# Reshaping a nanobody against a polymer-forming cytoskeletal protein

A glutamate on one of the target's strands meets the backbone of a nanobody loop at several points. The target is a polymer-forming cytoskeletal protein from Methanomicrobiaceae, possibly just one domain of it. All structures and binding outcomes here are computed, not measured.

Target sequence: MKVFRDGNTFIAPAGSYFEGNVKINGDFVVPPLTHFWGVLDVAGNLELGPRSSVKSRVLCRNAVIGPHTEINGPLRASGDVTICDSAKIKTIEAAGDVILRPGVETGDVKSEGTIYVYGKVKSGKLFGRQVKVLRDPIQNPNPVSEDPRVPLRKDRSSSL

Starting nanobody: QVQLVESGGGLVRPGGSLRLSCAASGSILWGYILGWYRQAPGKQRELVARIYNRIITRYADSVKGRFTISRDNAKNAVYLQMNSLKPEDTAVYYCNALDYLRGGRQYWGQGTQVTVSS

A model of the two together, with the target as the first chain:
């Protein structure tokens, strides 16, 4: 296994490719530009860094899915899910709340809680206790994006 | 290079609260593990709390339920809310950033004193 461990938290190495299925018995921190070709099965919370990809399904408790990521299978969470700006997910199923940030593209979204839609989102059907469509509360004239691997120009603002 | 500056330390009575702040120069959004450490006189520096990118946190057993680490991405800052303070929490508190994209390089602040006494 090519991951670092910090107590009960596992950290993938920067720039990693995982060709097989990955199972993590704890929380998982994934840096930007990390690619998984199989299933990503996380017992705890998942933080998937910007521009990372998963070719198959993702299982986790709570998740923060970084901007410009791509998940080509179902994302199933037993807790809350935040999908950051411009991420592409096949489908989303969460036992908690779901936050969809601007530019997200997804299929159907099922939540046992509230689905929050910020700005323009492309989705299939939304099934939640409530669906709230909101303006982006963190937006300013220069919206901010995060990418520690590709430095922004000095005239860009920080994001999320 | 990341520079870290702590603030918010001081003298407080047992049972009181303090909020420590750590301002960063340079982006610390993704790719950094942020944390608070403390060092009491004659003791080794010890981890108090860590926050990864957003939602994953760790706490020392001695502070669980009393301290909360958080971050404010817009202000490029990390915070430590300390409640129910005890005399044994007396220490210099240091902010730390670990760049896990570049081989685990660490950046430290100069520290802020917290004193809990009657």
């Amino acid at each position: 296994m090519k991951v670092f461990r910090d107590g009960n938290t596992f950290i993938a190495p920067a720039g990693s490719y995982f060709e097989g299925n990955v199972k993590i018995n704890g929380d998982f921190v994934v840096p930007p530009l990390t690619h998984f070709w199989g299933v990503l099965d996380v017992a705890g919370n998942l933080e998937l860094g910007p521009r990372s990809s998963v070719k198959s399904r993702v299982l986790c408790r709570n998740a923060v899915i970084g901007p410009h990521t791509e998940i080509n299978g179902p994302l199933r969470a037993s807790g809350d899910v935040t999908i950051c700006d411009s991420a592409k997910i096949k489908t989303i199923e969460a036992a908690g709340d779901v936050i969809l940030r601007p530019g997200v593209e997804t299929g159907d979204v099922k939540s046992e809680g509230t689905i929050y839609v910020y700005g323009k989102v492309k989705s299939g059907k939304l099934f939640g206790r409530q669906v709230k469509v909101l303006r982006d509360p963190i937006q300013n004239p220069n919206p901010v994006s995060e990418d520690p691997r590709v430095p922004l120009r000095k005239d860009r603002s920080s994001s999320l | 290079q990341v520079q870290l500056v702590e603030s918010g330390g001081g003298l407080v009575r047992p049972g009181g609260s303090l909020r420590l702040s750590c301002a960063a120069s340079g982006s610390i959004l993704w790719g950094y593990i942020l944390g608070w450490y403390r060092q009491a006189p004659g003791k080794q520096r010890e981890l108090v709390a860590r926050i990864y990118n957003r939602i994953i946190t760790r706490y020392a057993d001695s502070v669980k339920g009393r301290f909360t680490i958080s971050r404010d991405n817009a202000k490029n800052a990390v915070y430590l809310q300390m409640n129910s303070l005890k005399p044994e929490d007396t220490a210099v508190y240091y902010c730390n950033a670990l760049d896990y994209l570049r081989g685990g390089r660490q950046y430290w602040g100069q520290g802020t004193q917290v004193t809990v006494s009657s």

Numbering is sequential along each chain, with no antibody scheme applied. The glutamate is target E47, and the loop is CDR2, through binder residues 53 to 56. Every change is made in the binder, on the running best.

## R58I

Q: In what direction, if any, would R58I move predicted binding?

A: Sharply downward. In CDR2, R58 forms a salt bridge with target D6 and hydrogen-bonds to its backbone. Isoleucine's side chain can do neither, which may explain why the mutant has no reliable docked position.

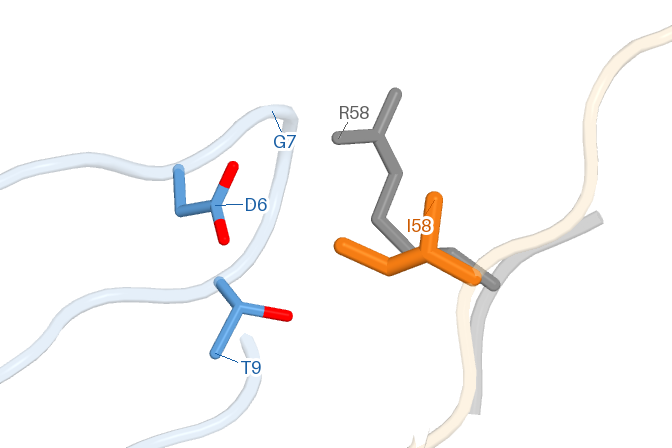
R58I near target D6, G7 and T9, with the old side chain gray, the new one orange and target residues blue. In every panel, a dashed line is a polar contact in that particular model; a bond that most other predictions lack is treated as absent in the text.

## L29S

Q: Is L29S predicted to compromise binding?

A: No, it strengthens it. Neither residue at this CDR1 position touches the target steadily, so the benefit is probably indirect. The binder shifts, bringing its W30 against target L48 and its I55 against target N45. This mutant becomes the running best.

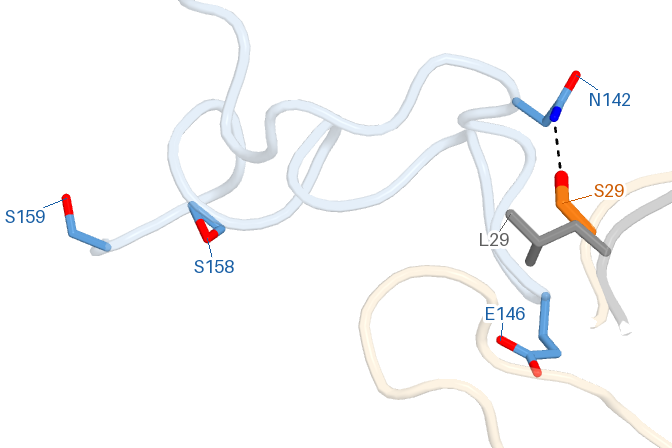
L29S near target N142, E146, S158 and S159.

## L34M and Y52G

Q: Does the L34M, Y52G mutant show enhanced predicted affinity over the running best?

A: Yes, enhanced. CDR1 position 34 makes no steady target contact either way. In CDR2, Y52 hydrogen-bonds to target D6 and rests on T9 and V29, whereas glycine only grazes E47. The binder resettles: its W30 gains target E47 and its I33 gains target I11, though its N53 loses a hydrogen bond to E47. Removing the ring may allow a better fit, but neither change is tested alone. Both carry forward.

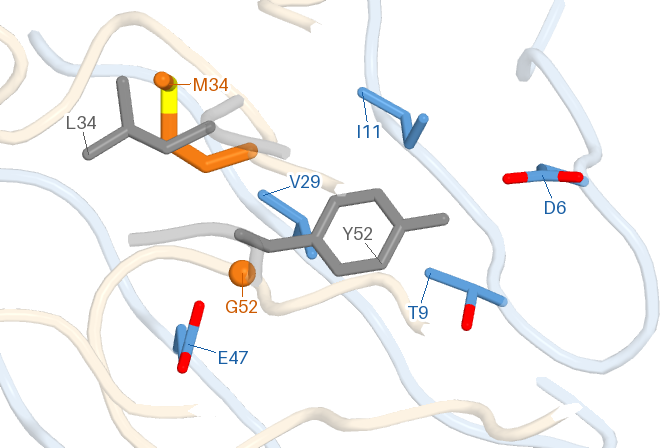
Y52G and L34M, with target D6, T9, I11, V29 and E47.

## N53Y

Q: How does N53Y alter modelled recognition of the target?

A: Recognition worsens. Tyrosine keeps this CDR2 position's backbone bond to target E47 and adds packing on V29 and P31. However, the binder moves, and despite gains elsewhere, its W30, I55 and Y100 lose target E47, A63 and V29, respectively. The ring may crowd a patch that Y100 already covers.

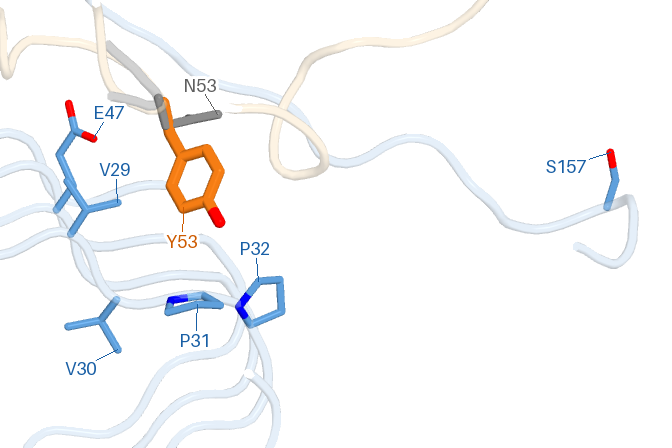
N53Y near target V29, P31 and E47.

## S29G and G103L

Q: Is the S29G, G103L mutant predicted to bind better than the running best?

A: No, it is a much poorer binder. S29 in CDR1 only brushes target S157, and G103 in CDR3 only brushes target F4. Neither replacement makes steady contact. The binder shifts and its W30 picks up target P67, but these contacts do not explain the drop.

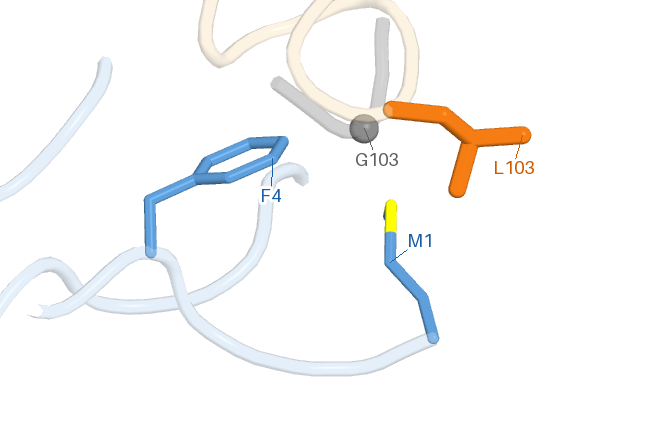
G103L near target M1 and F4.

## W30H

Q: Is the predicted effect of W30H on affinity positive, negative or null?

A: Strongly negative. W30 in CDR1 spreads across target E47, L48, G49, P50, V64 and G66. With histidine, no dependable binding arrangement emerges. The smaller, more polar ring probably cannot cover this largely nonpolar surface.

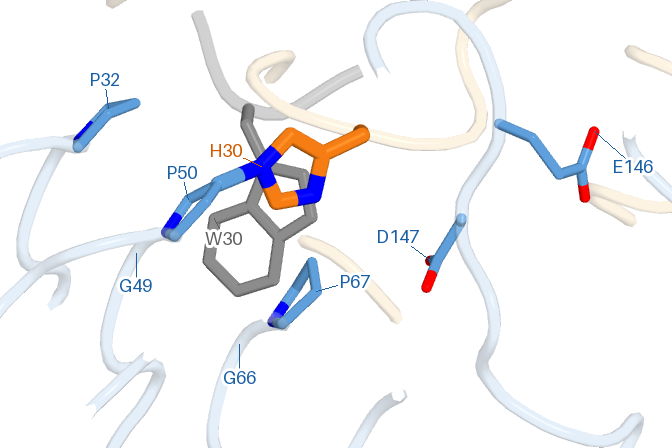
W30H near target G49, P50, G66 and P67.

## S29N, R54A and L101M

Q: Which way, if any, would S29N, R54A and L101M move predicted binding?

A: Upward. In CDR1, N29 has no steady contact. In CDR2, A54 gives up arginine's packing on target V64 but keeps the backbone bond to E47, and neighbouring N53 regains its additional hydrogen bond to E47. In CDR3, M101 settles on target A14 and P32, which leucine only skims. Methionine's flexible reach may help, though the credit cannot be divided. All three changes enter the running best.

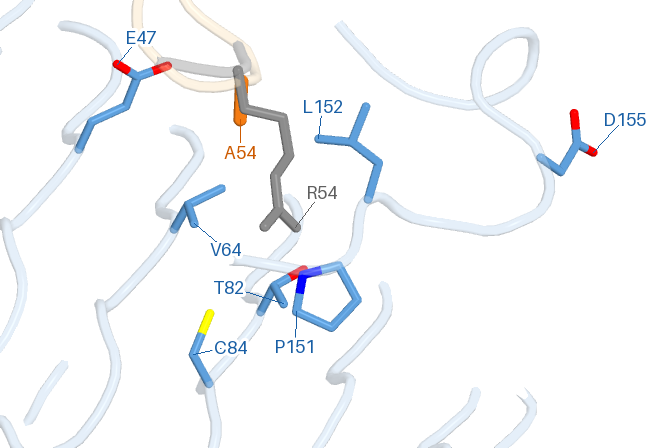
R54A near target E47, V64 and L152.

## I56L

Q: Does I56L compromise modelled binding?

A: Yes, severely. Both residues at this CDR2 position lie against target D27, N45 and E47 and keep the backbone bond to E47, so the contacts give no explanation. The binder does shift, suggesting that the exact side-chain shape matters.

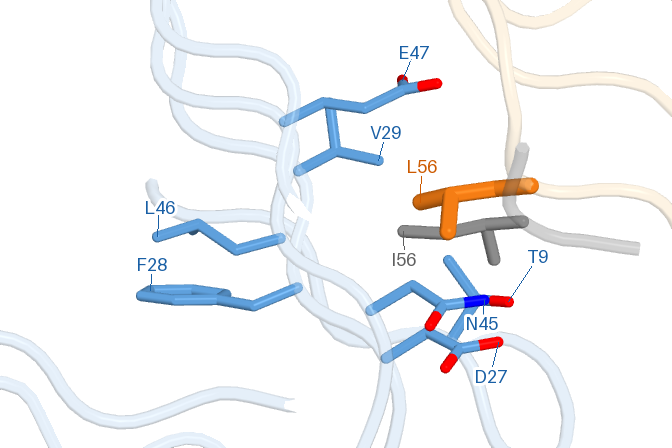
I56L near target D27, N45 and E47.

## R50K, I56H and R58N

Q: Do R50K, I56H and R58N enhance predicted affinity over the running best?

A: No, it is greatly diminished. All three lie in CDR2. R50 forms a salt bridge with target D6, I56 sits on D27, N45 and E47, and R58 by now only grazes D6, G7 and N8. The mutant cannot be docked with confidence, and this combination does not reveal which change is responsible.

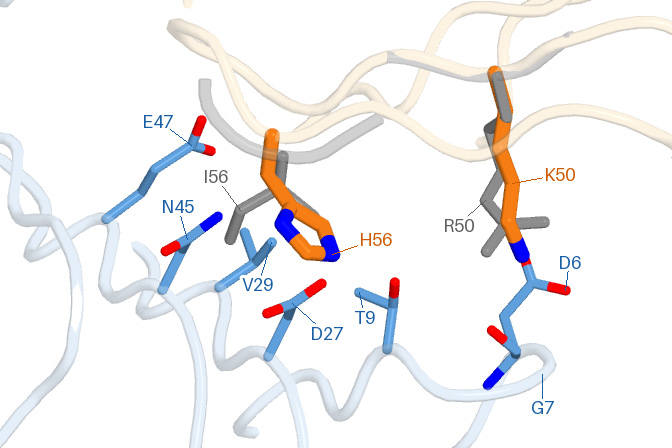
I56H and R50K laid onto the earlier design's pose, with target D6, D27, N45 and E47.

## W30H and Y100F

Q: How do W30H and Y100F alter predicted recognition?

A: Recognition worsens greatly. Histidine again replaces the broad CDR1 tryptophan, while phenylalanine removes the hydroxyl from CDR3's Y100, which rests on target I11, V29 and P31. No reliable complex results. W30H alone did the same earlier, so this says little about Y100F.

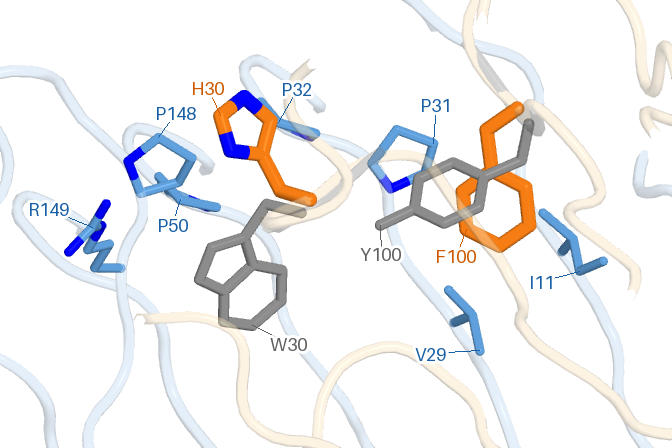
W30H and Y100F laid onto the earlier design's pose, with target I11, V29, P31 and P50.

## R50K, N53F and I56V

Q: Is the R50K, N53F, I56V mutant a better predicted binder than the running best?

A: No, it is far poorer. Within CDR2, K50 keeps the salt bridge to target D6 but loses the packing there. V56 adds contact with target T9 and V29. F53 lies on target V29, P31 and E47, but retains only the backbone hydrogen bond to E47. As with N53Y, the binder shifts, W30 leaves target E47 and Y100 leaves target V29. That echo suggests the ring contributes, although it is not isolated here.

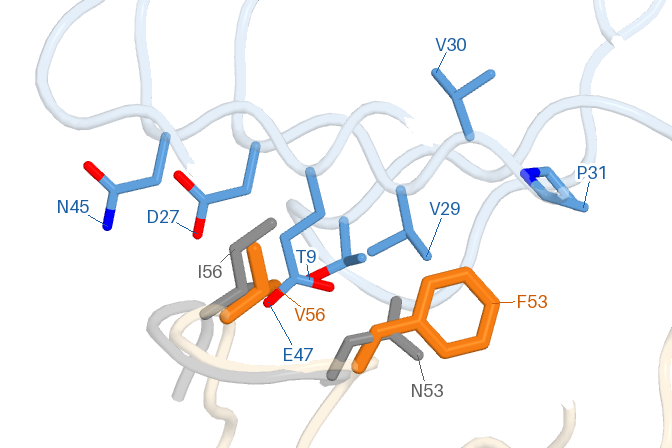
I56V and N53F near target T9, V29, P31 and E47.

## N29W, R58L and Y100G

Q: Is the computed effect of N29W, R58L and Y100G on affinity positive, negative or null?

A: Markedly negative. In CDR1, W29 makes new contacts with target P50, P67 and P143 to S145, including a hydrogen bond to the P143 backbone. In CDR2, L58 merely brushes target D6. In CDR3, G100 trades tyrosine's packing on target I11, V29 and P31 for a backbone bond with A14. The binder shifts, and its N53 loses a hydrogen bond to target E47. Uncovering the hydrophobic patch plausibly outweighs the gains, but the changes cannot be separated.

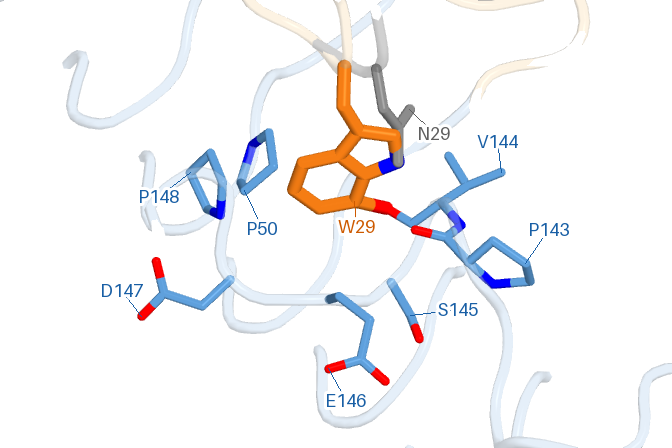
N29W near target P50, P143, V144 and S145.

## I33W

Q: In what direction, if any, would I33W move modelled binding?

A: Steeply downward. I33 in CDR1 touches target I11, and tryptophan reaches V29 as well. The binder shifts, with its I56 meeting target V29 and its R58 meeting target D6. The added contacts do not account for the loss; the bulky ring may push the binder into a poorer fit.

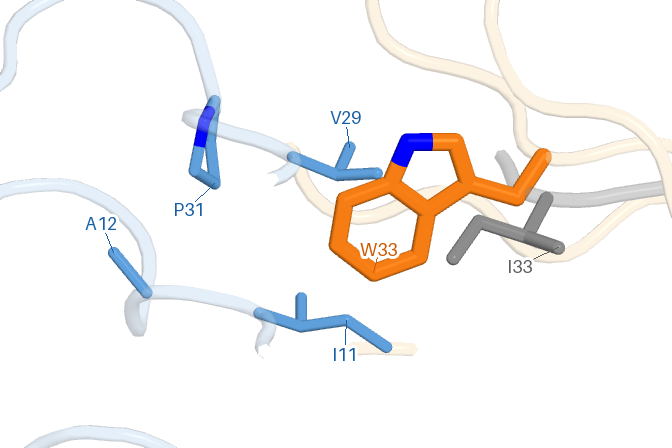
I33W near target I11, A12, V29 and P31.

## I55R

Q: Is I55R expected to compromise binding?

A: Yes, badly. I55 in CDR2 nestles against target N45, E47, N62, A63 and V64, with its backbone bonded to E47. Arginine yields no convincing docked position. Despite the nearby glutamate, a long charged side chain seems ill suited to a spot that compact, nonpolar isoleucine fills.

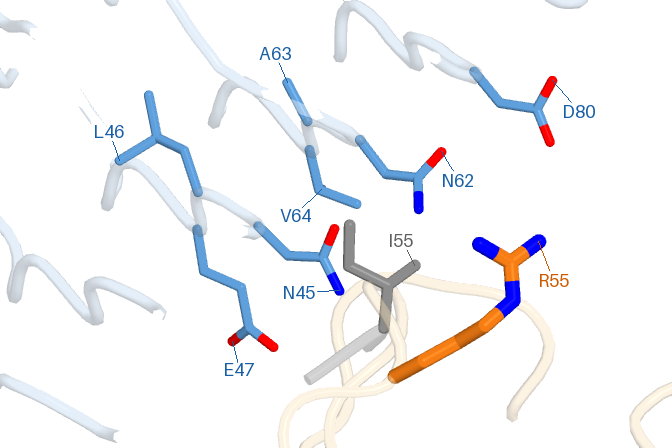
I55R near target N45, E47, N62, A63 and V64.

## I56H

Q: Does I56H enhance predicted affinity over the running best?

A: No, it is much diminished. Isoleucine's fit against target D27, N45 and E47 gives way to no dependable arrangement at all. This CDR2 change alone thus reproduces the outcome of R50K, I56H and R58N together. A flat, polar ring probably cannot match isoleucine's branched shape.

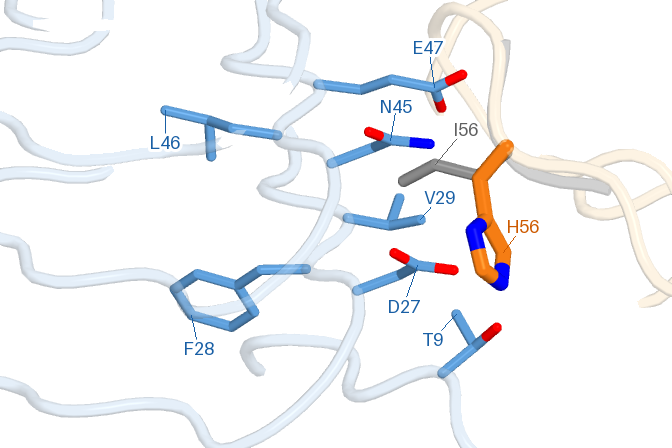
I56H laid onto the earlier design's pose, with target D27, N45 and E47.

## The resulting design

The best design overall carries L29N, L34M, Y52G, R54A and L101M. It is predicted to bind far better than the start, with a confidently modelled interface.

Final nanobody: QVQLVESGGGLVRPGGSLRLSCAASGSINWGYIMGWYRQAPGKQRELVARIGNAIITRYADSVKGRFTISRDNAKNAVYLQMNSLKPEDTAVYYCNALDYMRGGRQYWGQGTQVTVSS

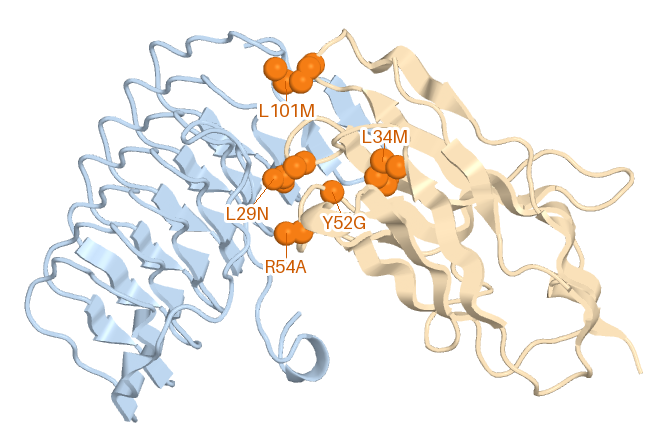
The final complex, with the target pale blue, the binder pale orange and side chains that differ from the start as orange spheres.

## What this target wants

The predictions favor a CDR2 backbone that hydrogen-bonds to target E47 through binder positions 53 to 56, with asparagine at 53 and isoleucine at 55 and 56. They also favor a broad tryptophan at binder position 30, covering target E47 to P50, V64 and G66, and a modest hydrophobic side chain at 33, against target I11.

The best design also places Y100 on target I11, V29 and P31, M101 on target A14 and P32, and R50 against target D6. Small residues suit binder positions 52 and 54. Support for these choices is less direct, since each position changes only in combination.

The predictions disfavor histidine at binder position 30, bulky rings at 33 or 53, arginine at 55, and leucine or histidine at 56. R58 is worth keeping, as every mutant lacking it fares far worse. Extra contacts alone are a poor guide: several mutants gain them while shifting the binder and losing predicted affinity.